Designing a minibinder against a bacterial four helix bundle protein

The surface this binder covers runs along the last helix of a bacterial four helix bundle protein and extends onto a loop near the start of its chain. It is a strip of mostly nonpolar side chains bordered by charged ones.

Target sequence: MNYERREDKPRNIRERSFDYALRAIKLYQFLQEGKDGAGWILGKQYLRSATSIGANIEEAQSGQSKADFIHKMSIAQKEARESLYWLRLLEKSEIVPTNRIHSLTQETEELIAVITTIICKTKQNHS

The starting design, a helical minibinder of 71 residues: MKTLKELIEELTESQRNVLADVLEFEKENGEDKEFAKKLLGVLDGELDPEEVDPVKAVKFVEEYLEIYRNR

Backbone model:
């Protein structure tokens, strides 16, 4: 089928960050099977920050105020930036081959962009 | 000054994907849900650019691109 139209419609940020966390778990499992101790440590650091993105987005959805929402989303933003740092370390140290990590790195960059834009737009709505 | 159509045609794949997710969020949670819904429809090629306020839409997309570049 040509396309036509898109078959994958945009996902909401909750679904996107949940799927991202599942991919982070897969990378962690890969690193646990290796014999590189730096890979084990960095994998644990990445898993913590990567899964915290979605956890904070979920908490933001149940927040009781705009300020609480912005606060939780800002934590998610920081966790996404930290996650990108760990992925860059894993790639540049050659612990993970570029072809295995590239799409996860790109997804992390997109999550940062989505979260950052949402925060900025939410702040603009009351001045 | 670029039109909404020109801005949309110039988006990279990543910029389009991110903008769609932002608009999905604004459609569900934002202060102008109908605007976000219409702009998302224009982005997806389901509505003509004329079906959304062109000044507001151009401003939204230009501000989004600035945020995207500085992310």
């Amino acid at each position: 089928m040509n396309y036509e139209r898109r078959e994958d419609k945009p996902r909401n940020i909750r679904e996107r960050s949940f799927d991202y966390a599942l991919r982070a778990i897969k990378l962690y499992q890969f690193l646990q099977e290796g014999k590189d101790g730096a890979g084990w440590i960095l994998g644990k650091q990445y898993l913590r920050s990567a899964t915290s993105i979605g956890a904070n987005i979920e908490e933001a959805q149940s927040g009781q105020s705009k300020a609480d929402f912005i606060h939780k989303m800002s934590i998610a933003q920081k966790e996404a930036r930290e996650s990108l740092y760990w992925l860059r370390l894993l790639e540049k140290s050659e612990i993970v081959p570029t072809n295995r990590i590239h799409s996860l790195t790109q997804e992390t960059e997109e999550l940062i962009a989505v979260i950052t834009t949402i925060i900025c737009k939410t702040k603009q709505n009351h001045s | 000054m670029k039109t909404l159509k020109e801005l949309i045609e110039e988006l990279t794949e990543s910029q389009r994907n991110v903008l769609a997710d932002v608009l999905e969020f604004e459609k569900e949670n934002g202060e102008d849900k109908e605007f976000a819904k219409k702009l998302l429809g224009v982005l997806d090629g389901e509505l003509d650019p004329e079906e959304v306020d062109p000044v507001k839409a151009v401003k939204f997309v230009e501000e989004y691109l600035e945020i995207y570049r500085n992310r």

None of these binders has been made or tested; structures and binding effects alike are predictions. Each variant makes one substitution in the current lead, initially the starting design.

Problem: Would lysine in place of the binder's Glu24, in helix 2, make predicted binding better or worse?

Solution: Neither; about the same. Glutamate rests against the target's Asn12, whereas lysine hydrogen bonds to the backbone of target Arg11. The charge reversal seems to trade one loop contact for another, and the starting design stays.

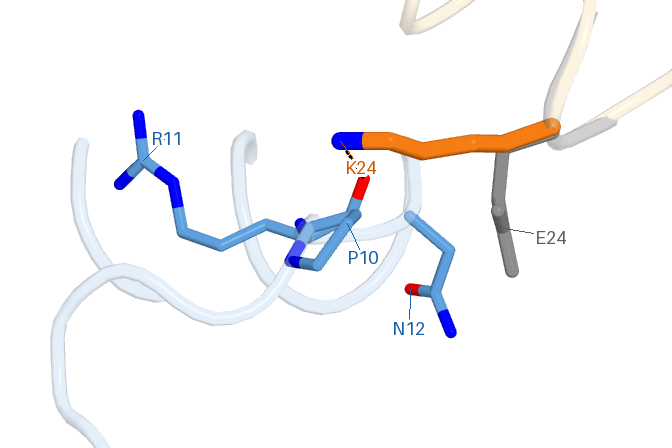
Lysine (orange) in place of binder Glu24 (gray), with target Pro10, Arg11 and Asn12 in blue. Here and below, any dashes link polar atoms that lie close in one sampled model; the description keeps to bonds found in a majority of the models.

Problem: What is the predicted binding consequence of serine in place of the binder's Val18, in helix 2?

Solution: Decline. Valine nestles against target Glu110, Ala113 and Val114, while serine only grazes Arg16, Glu110 and Val114. A smaller, polar side chain probably leaves this nonpolar patch poorly covered.

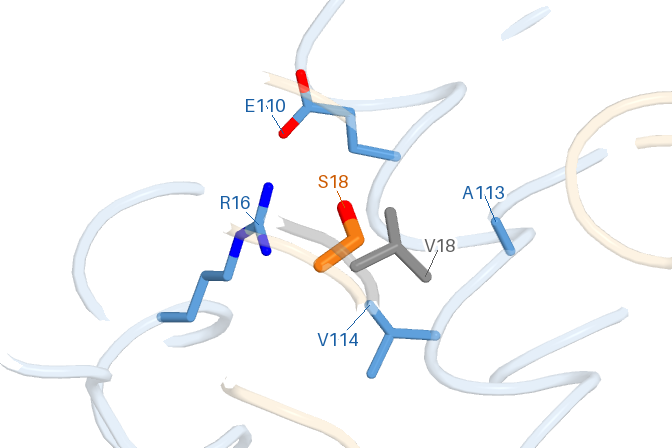
Serine in place of binder Val18, with target Arg16, Glu110, Ala113 and Val114.

Problem: Is the variant with phenylalanine in place of Glu31, in a binder loop, predicted to bind better?

Solution: No, predicted worse. Both side chains lie against target Asn125, and binder Asp44 even gains a salt bridge to target Arg11. The contacts do not explain the decline.

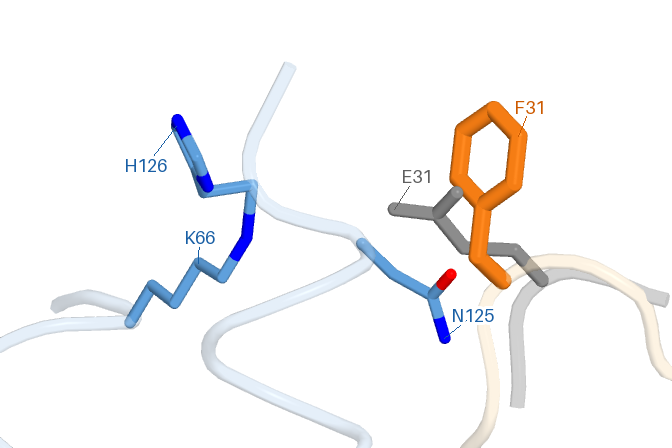
Phenylalanine in place of binder Glu31, with target Lys66, Asn125 and His126.

Problem: Does proline in place of the binder's Ala20, in helix 2, tend to improve or spoil predicted binding?

Solution: It tends to improve it, and this variant becomes the current lead. Both residues touch target Pro10, but binder Asn17 gains a backbone hydrogen bond to target Arg16, plus a hydrogen bond and packing with Glu110. Proline restricts the backbone and may subtly reposition this stretch of helix.

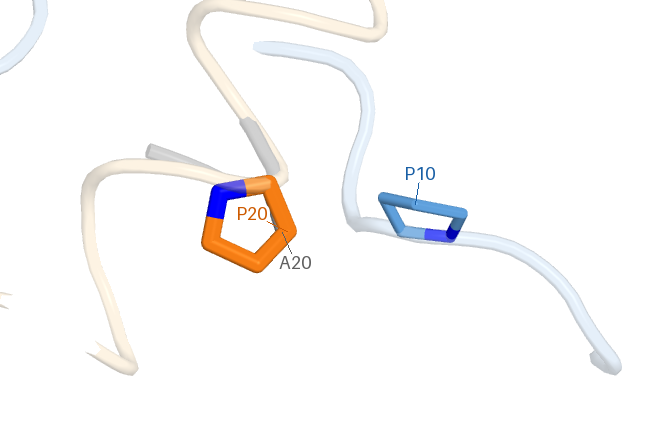
Proline in place of binder Ala20, with target Pro10.

Problem: Would isoleucine in place of the binder's Phe25, in helix 2, be expected to bind better or worse than the current lead?

Solution: Far worse, by prediction. The phenylalanine ring lies against target Phe69 and Ile118, a hydrophobic pair that shorter, branched isoleucine may struggle to span. The variant cannot be placed reliably on the target, so its contacts are unknown.

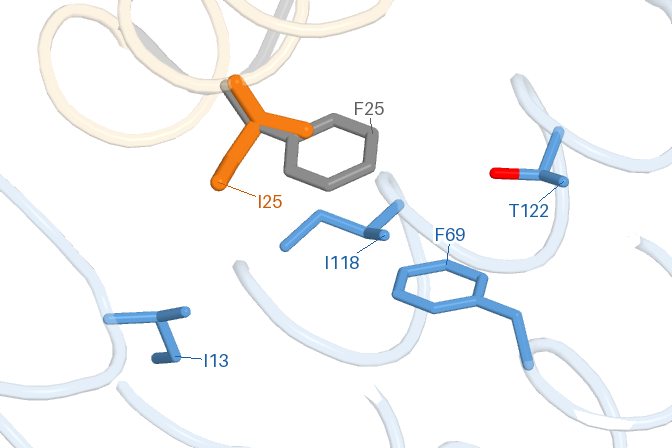
Isoleucine in place of binder Phe25, with target Ile13, Phe69, Ile118 and Thr122.

Problem: What word describes the computed effect on binding of phenylalanine in place of the binder's Glu26, in helix 2?

Solution: Improvement. Glutamate hardly reaches target Lys121, while the ring settles against both Ile118 and Lys121, probably burying more nonpolar surface. Binder Tyr64 also gains contact with target Thr117, although binder Glu31 lets go of target Asn125 and His126. The current lead now carries Pro20 and Phe26.

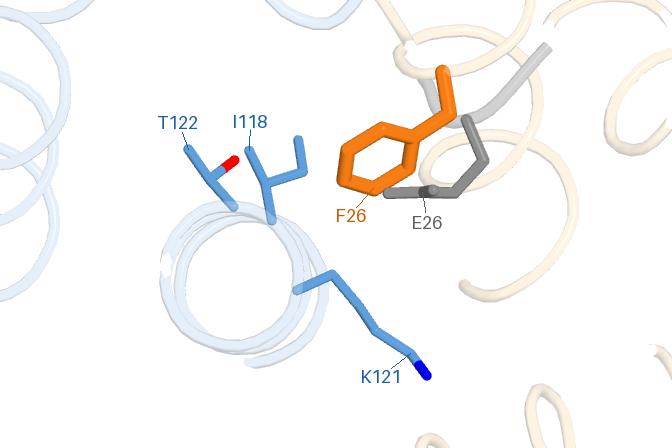
Phenylalanine in place of binder Glu26, with target Ile118, Lys121 and Thr122.

Problem: Is alanine in place of the binder's Ile67, in helix 4, predicted to give the better binder?

Solution: No, predicted worse. Isoleucine covers target Thr116, Thr117 and Cys120, and alanine reaches only the latter two. Binder Asn17 also loses its backbone hydrogen bond to target Arg16. Isoleucine's bulk seems useful for filling the space between the helices.

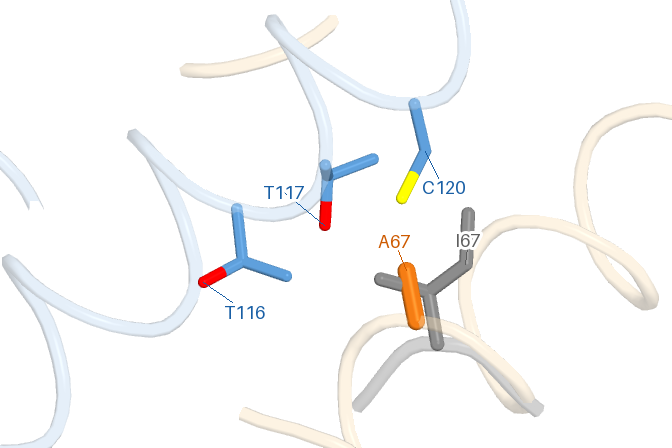
Alanine in place of binder Ile67, with target Thr116, Thr117 and Cys120.

Problem: Does glutamate in place of the binder's Asp21, in helix 2, tend to help or spoil modelled binding?

Solution: It tends to spoil it. The salt bridge to target Arg16 survives, but contact with target Pro10 and the hydrogen bond to the Arg11 backbone disappear. Binder Ser14 and Asn17 lose hydrogen bonds to target Gln106 and Arg16, respectively. With the charge unchanged, extra length is the likely cause.

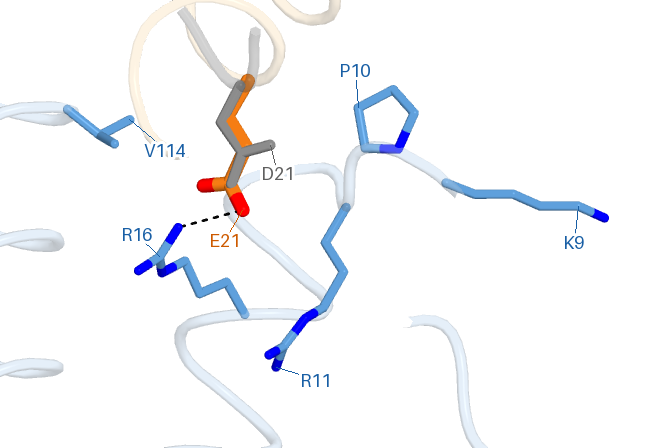
Glutamate in place of binder Asp21, with target Pro10, Arg11, Arg16 and Val114.

Problem: Would tyrosine in place of the binder's Phe26 make predicted binding better or worse?

Solution: Far worse. Tyrosine still touches target Lys121 and forms hydrogen bonds to Thr122 and the Ile118 backbone, but gives up the packing against Ile118. Binder Arg71 also gains a backbone hydrogen bond to target Arg81. The new bonds apparently cannot repay the lost hydrophobic fit and the cost of taking a hydroxyl out of water.

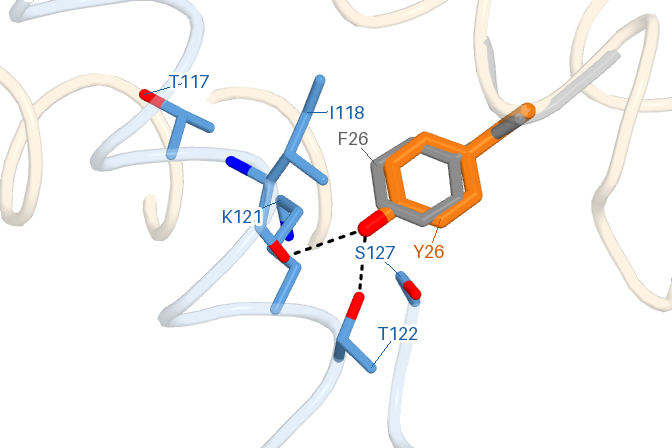
Tyrosine in place of binder Phe26, with target Ile118, Lys121 and Thr122.

Problem: In brief, what is the predicted binding consequence of histidine in place of the binder's Asp21?

Solution: A steep decline. Histidine keeps the hydrogen bond to the target's Arg11 backbone, but the salt bridge to Arg16 becomes a hydrogen bond, and both this position and binder Glu24 lose touch with target Pro10. The ring is probably too bulky beside the target's loop.

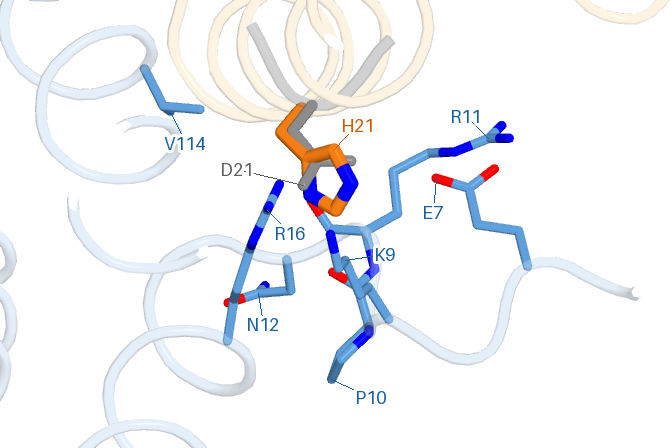
Histidine in place of binder Asp21, with target Pro10, Arg11, Arg16 and Val114.

Problem: Is tyrosine in place of the binder's Phe60, in helix 4, predicted to strengthen binding?

Solution: No, predicted comparable. Either ring leans on target Lys121. Tyrosine adds a backbone hydrogen bond with that lysine and binder Asp21 gains packing with target Arg16, while binder Ser14 loses its bond to target Gln106. The changes appear to balance, and Phe60 stays.

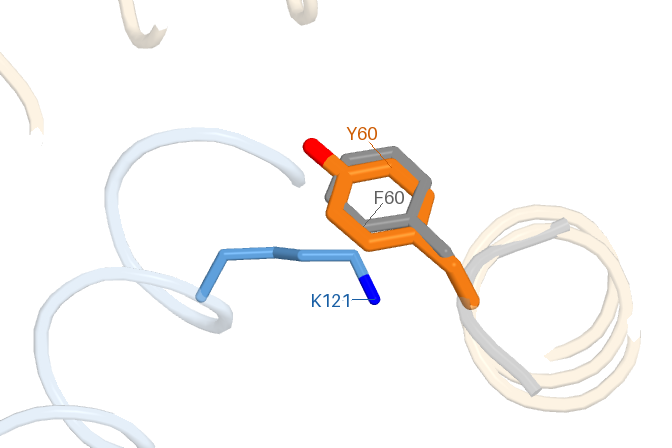
Tyrosine in place of binder Phe60, with target Lys121.

Problem: Is tyrosine in place of the binder's Leu40, in helix 3, expected to improve or spoil binding?

Solution: It is expected to spoil it. Both residues meet target Pro10, so the larger ring finds no new partner, and binder Ser14 loses its hydrogen bond to target Gln106. These small changes leave the cause unclear.

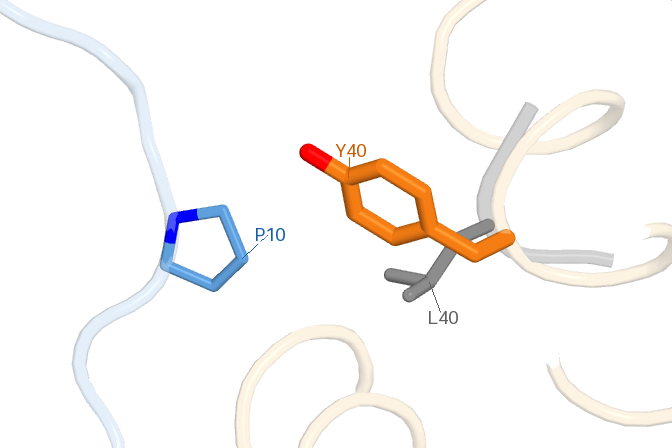
Tyrosine in place of binder Leu40, with target Pro10.

Problem: Would the variant with tyrosine in place of the binder's Asn17, in helix 2, bind better or worse?

Solution: Worse than the current lead, by prediction. Asparagine makes a backbone hydrogen bond to target Arg16 and both touches and hydrogen bonds to Glu110. Tyrosine exchanges all this for contact with target Arg6, suggesting the ring does not fit where the compact amide does.

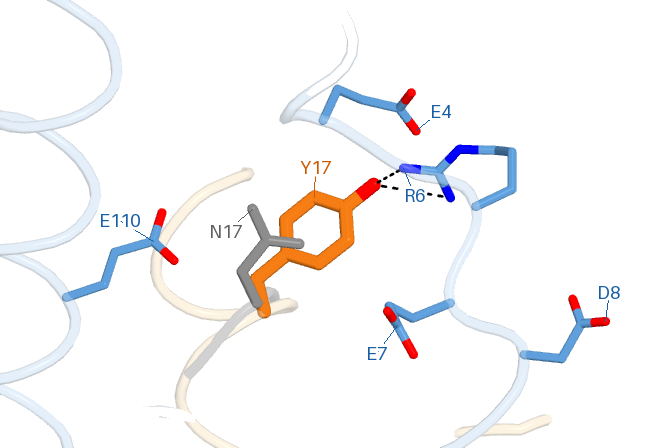
Tyrosine in place of binder Asn17, with target Arg6 and Glu110.

Problem: What does serine in place of the binder's Asp21 mean for predicted binding?

Solution: Improvement. Serine keeps the bond to the target's Arg11 backbone and the contact with Val114, and replaces the Arg16 salt bridge with a hydrogen bond. Binder Pro20 and Glu24 shift from target Pro10 to Arg11, which also gains a salt bridge from binder Asp44, while binder Ser14 releases target Gln106. A smaller side chain may let the loop settle more comfortably. Ser21 joins Pro20 and Phe26 in the current lead.

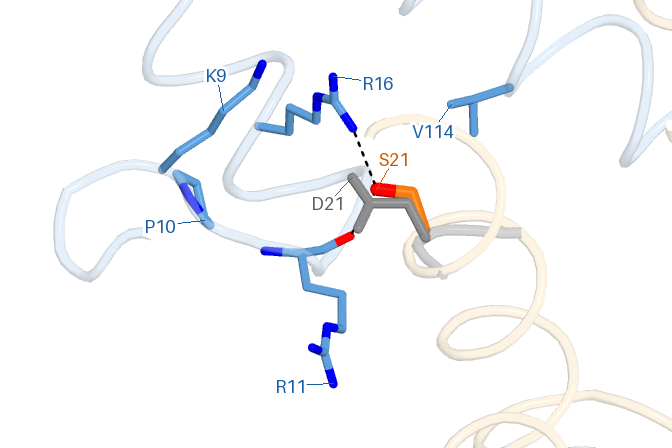
Serine in place of binder Asp21, with target Pro10, Arg11, Arg16 and Val114.

Problem: With Ser21 in the binder, is tyrosine in place of its Phe60 predicted to bind better?

Solution: No, predicted comparable again. Both rings rest on target Lys121, and binder Tyr64 loses contact with target Thr117. The hydroxyl seems to add little, so Phe60 remains.

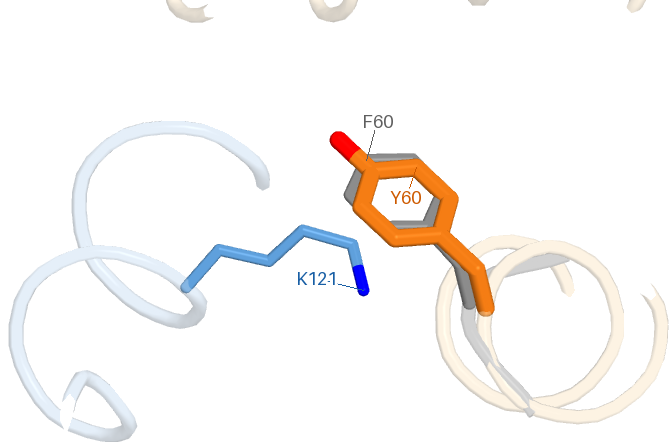
Tyrosine in place of binder Phe60, beside target Lys121.

Problem: Does tryptophan in place of the binder's Phe26 tend to improve or spoil computed binding?

Solution: It tends to spoil it. Tryptophan retains target Lys121 but, like tyrosine, loses the packing against Ile118. This site seems to reward phenylalanine's particular shape more than aromatic size.

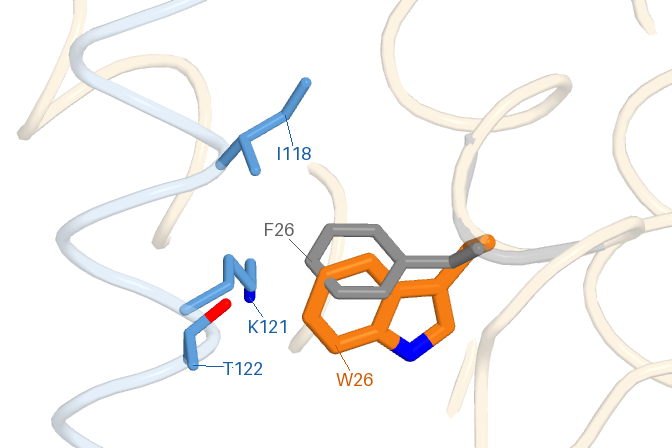
Tryptophan in place of binder Phe26, with target Ile118, Lys121 and Thr122.

Problem: Would lysine in place of the binder's Pro20 make predicted binding better or worse?

Solution: Neither; about the same. Both touch target Arg11. Binder Asn17 loses its contacts with target Arg16 and Glu110, perhaps offset by a hydrogen bond from binder Ser14 to Glu110 and a salt bridge from binder Glu24 to Arg11. Proline stays, though it is evidently not the only workable choice.

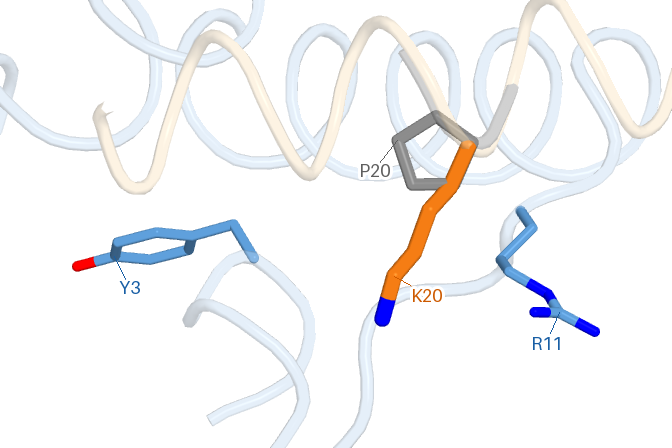
Lysine in place of binder Pro20, with target Tyr3 and Arg11.

Problem: What change in predicted binding comes with asparagine in place of the binder's loop residue Glu31?

Solution: Negligible. Glutamate only brushes target Asn125, and asparagine only brushes His126 and Ser127, so there is probably little to gain or lose. Glu31 stays.

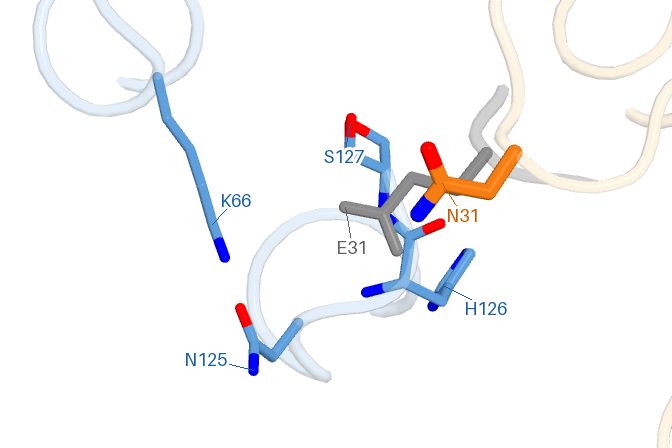
Asparagine in place of binder Glu31, with target Asn125, His126 and Ser127.

Problem: Is methionine in place of Arg71, at the binder's tail, predicted to give the better binder?

Solution: No, predicted comparable. Arginine touches target Ala113, and methionine spreads across Ile112, Ala113 and Thr116. Extra packing may count for little at a mobile chain end, and Arg71 stays.

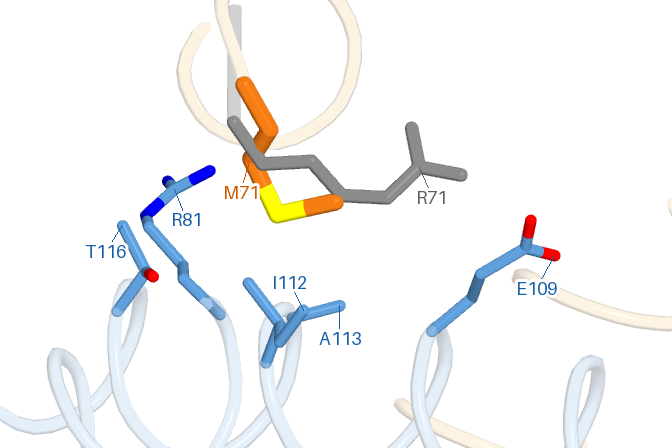
Methionine in place of binder Arg71, with target Ile112, Ala113 and Thr116.

The best design overall has proline in place of Ala20, serine in place of Asp21 and phenylalanine in place of Glu26. It is predicted to bind far better than the start, with a confidently modelled interface.

Final sequence: MKTLKELIEELTESQRNVLPSVLEFFKENGEDKEFAKKLLGVLDGELDPEEVDPVKAVKFVEEYLEIYRNR

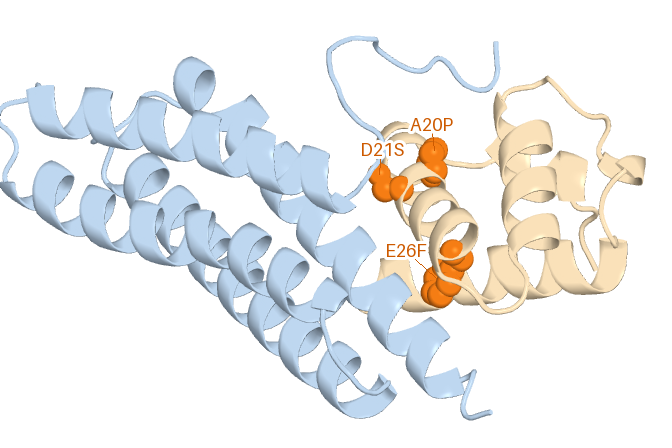
The final complex, with the target pale blue, the binder pale orange and the substituted Pro20, Ser21 and Phe26 as orange spheres.

Along the target's last helix, the predictions favor well-fitted nonpolar side chains on the binder: Val18 over target Ala113 and Val114, Phe25 against Phe69 and Ile118, Phe26 against Ile118 and Lys121, and Ile67 across Thr116, Thr117 and Cys120. Near target Arg11, Arg16 and Glu110, they favor compact hydrogen bonding residues, the binder's Asn17 and Ser21, with proline or lysine at position 20. Binder position 60 accepts phenylalanine or tyrosine, and position 71 arginine or methionine.

The predictions argue against shrinking binder positions 18, 25 or 67, against glutamate or histidine at 21, and against the aromatic rings tried at 17, 31 and 40. At 26 they disfavor tyrosine and tryptophan: packing against the target's Ile118 appears to be worth more than extra hydrogen bonds or a bigger ring.